# Antibody variants against a Eubacteriales serine kinase

The target, a serine kinase from Eubacteriales or possibly one domain of it: MVKKTVKINTMQEADRFNKICSRFDCDMDLARGKYYVDAKSIMGIFSLDLSETLELVADTDEEEKIEKMFADFIQK

The starting antibody Fv: VH: EVQLVESGGVLVKPGGSLKLSCAASGFTFSSYWMSWVRQTPEKRLEWVATIDKGGTKKYYTDDVKGRFTVSRDNARNNLFLQMSHLRSEDTGIYYCSRIHDGGGMDFWGRGTTLTVSS VL: DIQMTQSPTSLSVSVGETVTITCRISENLLDLFAWYQQKEGKSPQLLVYAVDKLADGVPSRFSGSGSGTQYSLKINSLQSEDFGNYYCQHFTPFFSTFGGGTKVEIK

Modelled complex:
């Protein structure tokens, strides 16, 4: 399980984020506290308050791949 | 089975008001964004309004802003469209639609017909 | 405002022919295109969402494609039940634009 703090600033970024999530076979979620949405659902992403930072939760062991593919969104 | 049943469409004079309803069944209504789409007599499809799962985010096409209000009652599985200051250009078949999680409208009701005429 | 042009406006085709319907938009905000079929006297039915994903129960002879400002619906080996009106939609959660429609008739 890989967890990364991410920020999505625009609807175009939300679309791109969603498309990256869809390239993975594992479960991909965006979380705010205990509230989870399916990151493979574009309407799920738009249901979130995107003015806040979020947690990407990926059910995979591939941390380096997550860091590479989501580099534009990951907060440092 | 997903079902969406619109009601309330009638003949109304210009300047009038009307509330459309949509009864939803066969799915978890509160888990979906919903939309109103109308079809003109010329068969053009026009998006009217969208409402999020919780009923707090509402979006309208420009020519209905200030005249139409979309709302939902998640406890009773109903979607509504309150309309005022109706114009002849508002004439059409009004569809209640469910928004697929991937975008687009995956289920549509049978429609209710609104005619705005003198 | 986003302008959308759907072409052709009408087609007269025989069963077994391949049909392509195209939508062009003036600017691309999101790659969330949908395609609908509407038969006479019926509500629209979703065929394709998110550019190229088939809705449940839609035959594989339908396919969507496109990017940027041009998107297409293809019907391979058209069947007699495929005649009717087809609409594209540039979908966003905040606003949406439909194409003007394409009437597909049996020749």
């Amino acid at each position: 399980m890989v967890k990364k703090t991410v920020k999505i600033n625009t609807m175009q970024e939300a679309d791109r984020f969603n498309k990256i999530c869809s390239r993975f076979d594992c479960d991909m979620d965006l979380a705010r506290g205990k509230y989870y949405v399916d990151a493979k659902s574009i309407m799920g992403i738009f249901s979130l308050d995107l003015s806040e930072t979020l947690e990407l939760v990926a059910d995979t062991d591939e941390e380096e791949k997550i860091e590479k593919m989501f580099a534009d969104f990951i907060q440092k | 089975e997903v079902q969406l049943v619109e009601s309330g469409g009638v003949l109304v004079k210009p300047g009038g008001s009307l509330k459309l309803s949509c009864a939803a069944s066969g799915f978890t209504f509160s888990s979906y964004w919903m939309s109103w789409v109308r079809q003109t007599p010329e068969k053009r499809l026009e998006w009217v309004a969208t409402i999020d799962k919780g009923g707090t985010k509402k979006y309208y096409t420009d020519d209905v802003k200030g005249r139409f209000t979309v709302s939902r009652d998640n406890a009773r599985n109903n979607l509504f469209l309150q309309m005022s200051h109706l114009r002849s250009e508002d004439t059409g078949i009004y569809y209640c639609s469910r928004i697929h999680d991937g975008g687009g409208m995956d289920f549509w009701g049978r429609g209710t017909t609104l005619t705005v005429s003198s | 405002d986003i302008q959308m042009t759907q072409s052709p406006t009408s087609l007269s085709v025989s069963v077994g022919e391949t049909v392509t319907i195209t939508c062009r938009i003036s600017e691309n905000l999101l790659d969330l295109f949908a395609w609908y079929q509407q038969k006479e006297g019926k509500s629209p039915q979703l065929l394709v969402y998110a550019v190229d994903k088939l809705a449940d129960g839609v035959p594989s002879r339908f396919s969507g494609s496109g990017s940027g400002t041009q998107y297409s619906l293809k019907i391979n080996s058209l069947q007699s039940e495929d005649f009717g009106n087809y609409y594209c939609q540039h979908f966003t959660p905040f606003f949406s634009t439909f194409g003007g429609g394409t009437k597909v008739e049996i020749k």

The site comprised the target's helical residues M11, Q12, D15, N18, I42, M43, G44, F46 and S47, strand residue Y35, and loop residues K40, S41, L48 and D49. Numbering is sequential along each chain rather than following an antibody scheme. All structures, and every gain, loss or tie reported here, are computational estimates rather than measurements.

## 1. Heavy-chain I99F and light-chain F94P

Heavy-chain I99 packed against target M43, and light-chain F94 against target M11 and F46. The predicted effect of replacing both was negative, leaving the starting design as the current lead. F99 still reached M43, but P94 had no steady contact, and light-chain P93 lost its hold on M43. Proline may have reshaped CDR-L3, though neither change was tested alone.

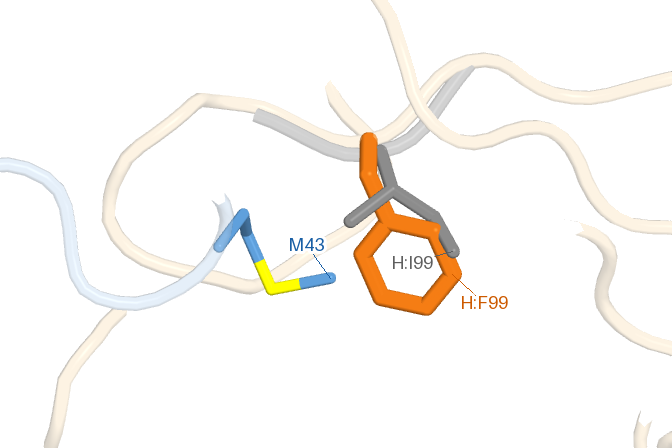
Heavy-chain I99F beside target M43, with the old side chain gray, the new one orange and target residues blue. The close-ups each come from a single predicted structure, whose polar contacts are dashed; only those that persist from model to model count as bonds in the text.

## 2. Heavy-chain D101E

Heavy-chain D101, in CDR-H3, hydrogen-bonded through its backbone to target S41, I42 and M43. Lengthening it was predicted to be neutral, and the change was not kept. E101 lost the I42 bond but added a side-chain bond to S41, perhaps an even trade.

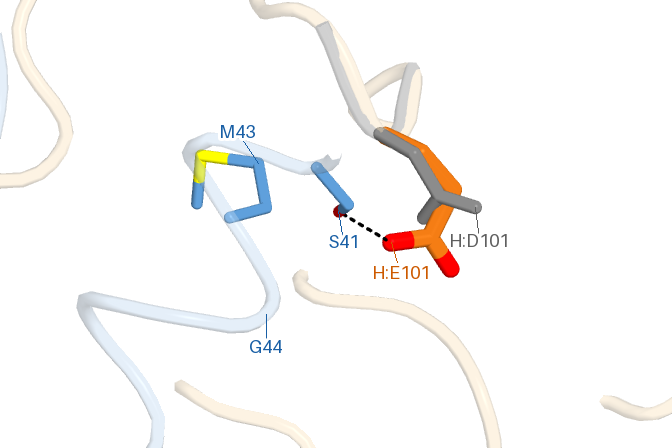
Heavy-chain D101E with target S41, M43 and G44.

## 3. Light-chain L29K and L30F

In CDR-L1, L29 grazed target M11 and Q12, while L30 lay against M11 and D15. Predicted affinity held about level, so both leucines stayed. K29 only brushed Q12. F30 extended to target F46, but light-chain D31 lost its backbone bond to D15, which may have offset the extra packing.

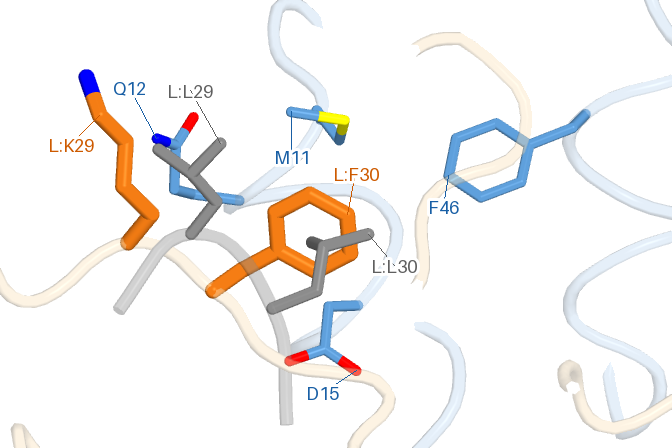
Light-chain L30F and L29K with target M11, Q12, D15 and F46.

## 4. Light-chain F94S

The ring of light-chain F94 rested on target M11 and F46. Serine came out roughly even in the prediction and was not adopted. S94 hardly reached M11, and light-chain P93 again left M43. The ring therefore seemed dispensable, suggesting that its removal alone did not explain variant 1.

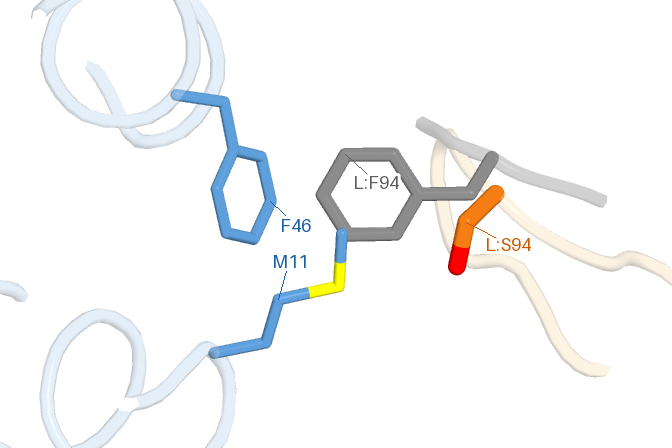
Light-chain F94S with target M11 and F46.

## 5. Heavy-chain W33V and H100Y, light-chain L29I

Heavy-chain W33 covered target M43 and F46 and hydrogen-bonded to S47. Heavy-chain H100 skimmed M43, and light-chain L29 skimmed M11 and Q12. The variant was computed to be highly unfavorable and was dropped. No reliable complex emerged. Losing the broad tryptophan ring was a plausible cause, but the changes could not be separated.

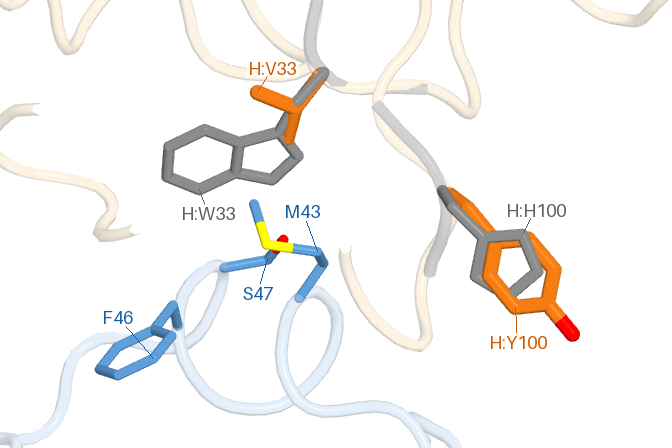
Heavy-chain W33V and H100Y, laid onto the earlier design's pose, with target M43, F46 and S47.

## 6. Heavy-chain K53F

Heavy-chain K53, in CDR-H2, made only glancing contact with target S47. With phenylalanine there, predicted affinity rose, and this variant became the current lead. F53 lay against target G44 and S47. Heavy-chain W33 now packed on S47 and hydrogen-bonded to the M43 backbone instead. Glycine leaves the helix backbone exposed, which probably suited a flat ring better than a flexible, charged chain.

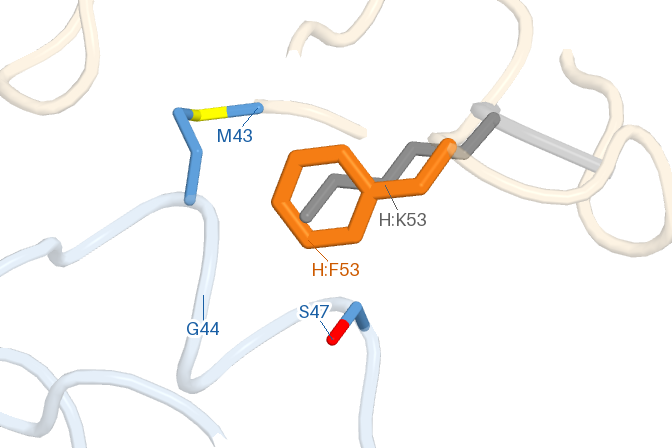
Heavy-chain K53F with target M43, G44 and S47.

## 7. Heavy-chain G102R and light-chain L30Y

Heavy-chain G102 grazed target I42, and light-chain L30 by now contacted M11, D15 and F46. The pair came out behind in the prediction and was discarded. R102 only brushed target S22, K40 and I42. Y30 exchanged F46 for Q12, while light-chain L29 lost its M11 and Q12 contacts and F94 lost F46. Disturbed hydrophobic packing may have been responsible.

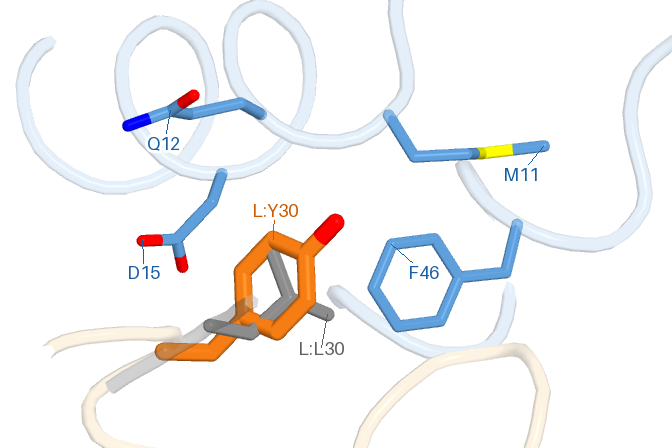
Light-chain L30Y with target M11, Q12, D15 and F46.

## 8. Heavy-chain K57V

Heavy-chain K57 donated a hydrogen bond to the backbone of target L48. Valine was predicted to be deleterious, so lysine remained. V57 made no lasting contact, and light-chain F94 slipped off target F46. Reaching that backbone carbonyl apparently required a long side chain with a polar tip.

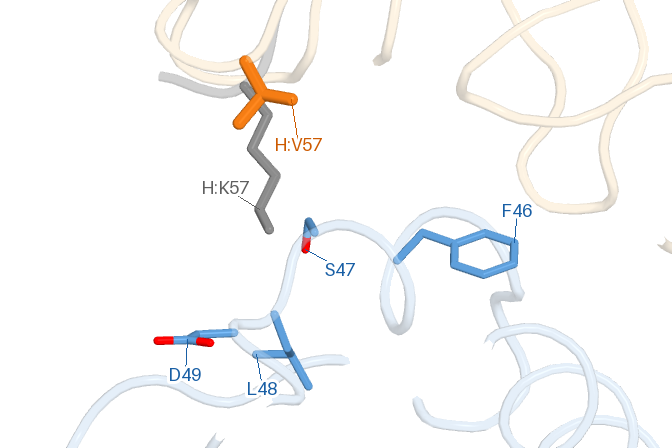
Heavy-chain K57V with target F46, S47, L48 and D49.

## 9. Light-chain L32P

Light-chain L32 nestled against target I42. Predicted affinity fell sharply with proline, and the change was rejected. The complex could not be modelled with confidence. Proline shortens the hydrophobic reach and constrains the backbone, and either could have unsettled CDR-L1.

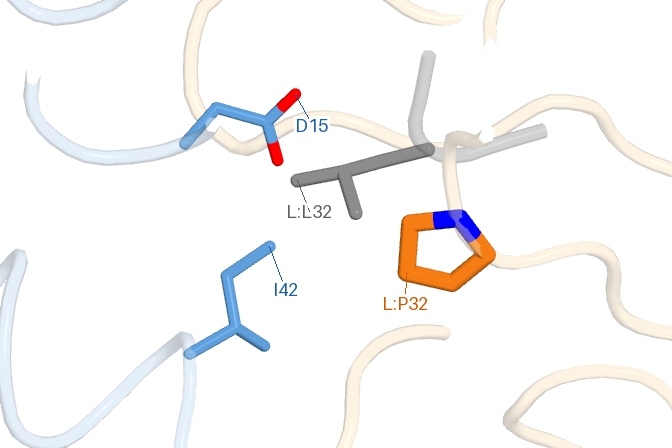
Light-chain L32P with target D15 and I42.

## 10. Heavy-chain D101G and G103R, light-chain L29Y

Heavy-chain D101 packed on target S41 and made backbone bonds to S41, I42 and M43, while G103 sat lightly by I42 and M43. Light-chain L29 touched M11 and bonded to Q12 through its backbone. The predicted effect was strongly negative, and the current lead stood. No dependable pose resulted. Moving a glycine and adding bulk might have distorted CDR-H3.

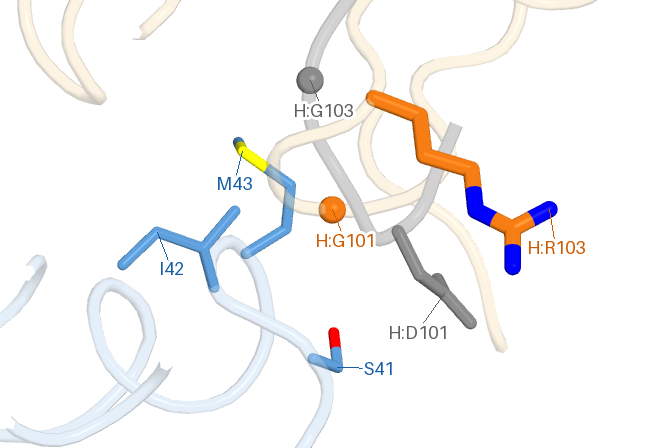
Heavy-chain D101G and G103R, placed on the earlier design's pose, with target S41, I42 and M43.

## 11. Heavy-chain G102Q and light-chain L30I

Heavy-chain G102 scarcely met target I42, whereas light-chain L30 packed against M11, D15 and F46. Together the changes were predicted to be beneficial, and both joined K53F in the current lead. Q102 formed a hydrogen bond to the target K40 backbone, and I30 kept all of leucine's partners. The new bond offered a likely explanation, though a better isoleucine fit could also have contributed.

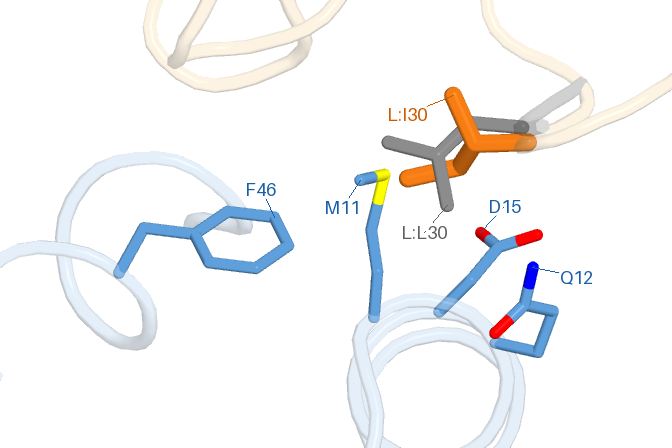
Light-chain L30I with target M11, Q12, D15 and F46.

## 12. Light-chain L29F, F91Y and P93W

Light-chain L29 contacted target M11 and Q12. In CDR-L3, F91 pressed on M43, and P93 on M43 and F46. This variant finished far behind in the prediction and was set aside. F29 retained only M11, Y91 had no stable contact, and W93 sat on M11 and F46. Light-chain L32 also moved from I42 to F46. The larger side chains seemed to have cost the light chain its grip on I42 and M43.

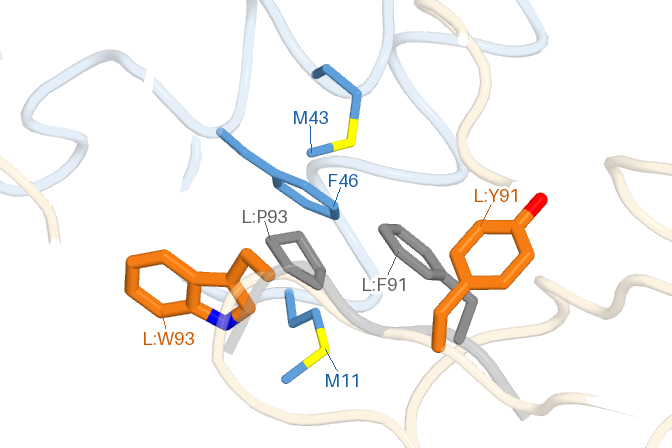
Light-chain P93W and F91Y with target M11, M43 and F46.

## 13. Light-chain D31A and L32N

Light-chain D31 lay at the fringe of target D15 and K19, and L32 packed on I42. The combination was computed to be unfavorable and was not retained. A31 gained backbone bonds to D15 and K19, but N32 barely reached I42, and light-chain I30 lost F46. As with L32P, weaker hydrophobic cover of I42 may have been the cost.

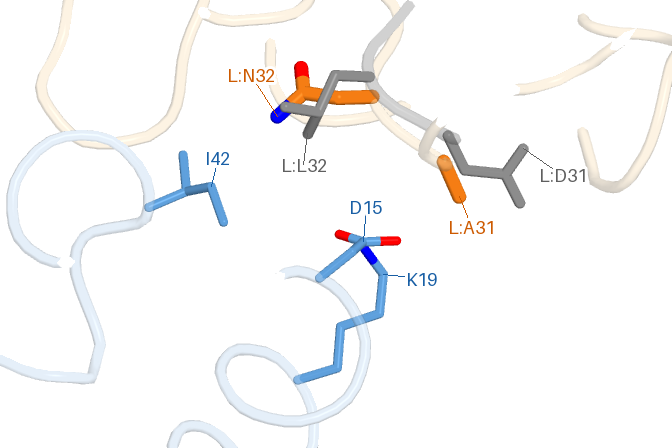
Light-chain D31A and L32N with target D15, K19 and I42.

## 14. Heavy-chain F53S and D101M

Heavy-chain F53 covered target G44 and S47, and D101 ran along S41, I42 and M43. Predicted affinity fell, so both original residues stayed. S53 made no steady contact, and heavy-chain W33 reverted to its earlier S47 bond. M101 lost the S41 packing and the I42 bond. Undoing the gain from variant 6 probably accounted for at least part of the decline.

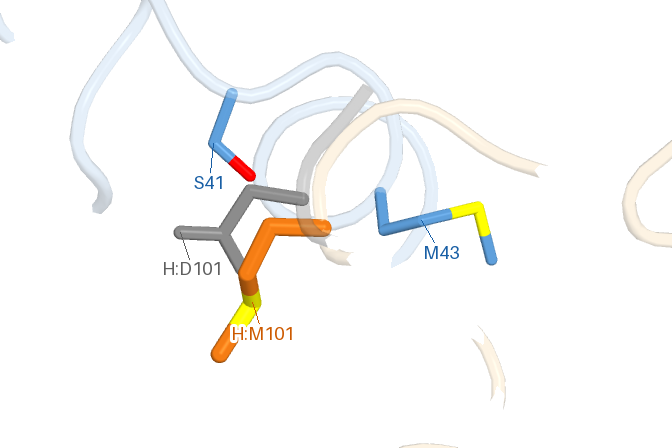
Heavy-chain D101M with target S41 and M43.

## 15. Light-chain I30K

Light-chain I30 sat against target M11, D15 and F46. Lysine was predicted to be severely deleterious and was not carried forward. K30 lost that packing and ended up near target K19. Although nearby D15 might seem to invite a positive charge, lost hydrophobic contact and repulsion between the lysines likely dominated.

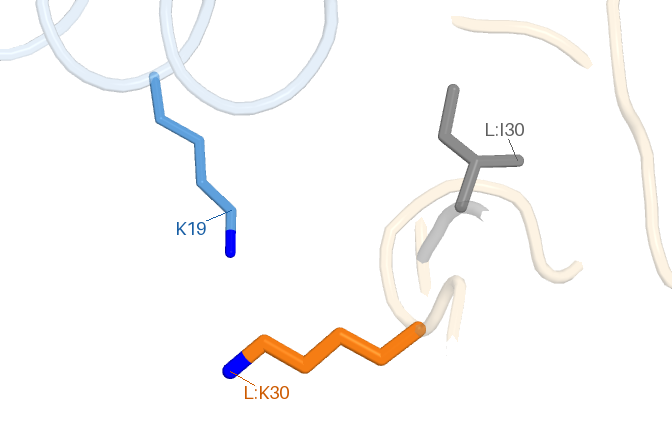
Light-chain I30K near target K19, with the old binder laid onto the new pose.

## 16. Heavy-chain F53L, D101L and G103N

Heavy-chain F53 rested on target G44 and S47, D101 bonded to S41, I42 and M43, and G103 skirted I42 and M43. The predicted effect was markedly negative, leaving the current lead in place. No trustworthy pose was available to explain it. Like variant 10, this one replaced both D101 and G103, hinting that CDR-H3 depended on at least one of them.

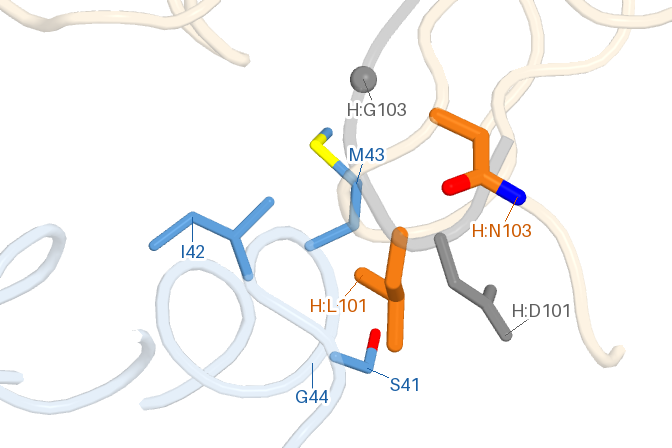
Heavy-chain D101L and G103N, overlaid on the earlier design's pose, with target S41, I42, M43 and G44.

## 17. Heavy-chain H100N, light-chain L29I and T92L

Heavy-chain H100 grazed target M43. Light-chain L29 and T92 both packed on M11, and L29 also made a backbone bond to Q12. The variant came out ahead in the prediction and became the current lead. N100 remained peripheral, I29 kept only M11, and L92 had no steady contact. Light-chain L32 gained F46 and P93 gained M11, so the benefit may have been indirect. The changed residues' own contacts did not explain it.

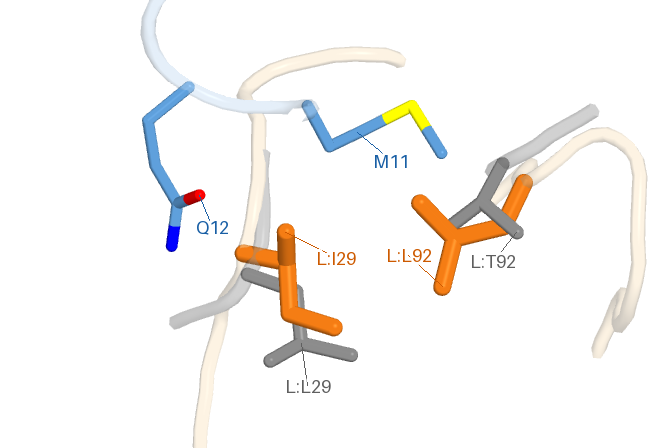
Light-chain L29I and T92L with target M11 and Q12.

## The final design

Variant 17 was the best overall: VH: EVQLVESGGVLVKPGGSLKLSCAASGFTFSSYWMSWVRQTPEKRLEWVATIDFGGTKKYYTDDVKGRFTVSRDNARNNLFLQMSHLRSEDTGIYYCSRINDQGGMDFWGRGTTLTVSS VL: DIQMTQSPTSLSVSVGETVTITCRISENIIDLFAWYQQKEGKSPQLLVYAVDKLADGVPSRFSGSGSGTQYSLKINSLQSEDFGNYYCQHFLPFFSTFGGGTKVEIK

It carried heavy-chain K53F, H100N and G102Q with light-chain L29I, L30I and T92L. Its interface was modelled with confidence, and its predicted affinity was far above that of the start.

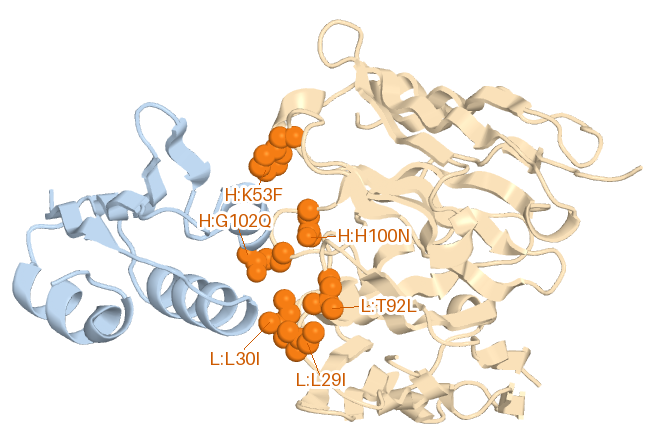
The final complex, with the target pale blue, the binder pale orange and side chains that differ from the start as orange spheres.

## What the predictions favored

The predictions favored nonpolar cover for target M11, I42, M43 and F46. Light-chain I29, I30, L32, F91 and P93 supplied it, along with heavy-chain W33 and I99, while the light-chain F94 ring appeared optional. An aromatic at heavy-chain 53 suited target G44 and S47.

Around that patch, they favored hydrogen bonds to the target backbone: from heavy-chain K57 to F46 and L48, from Q102 to K40, and from the main chain of D101 to I42 and M43. Glutamate was also tolerated at heavy-chain 101.

The clearest changes to avoid were lysine at light-chain 30, proline at light-chain 32 and valine at heavy-chain 57. With less certainty, since they came only in combinations, the predictions also disfavored shrinking heavy-chain W33, replacing heavy-chain G103, enlarging light-chain 91 and 93, or making light-chain 32 polar.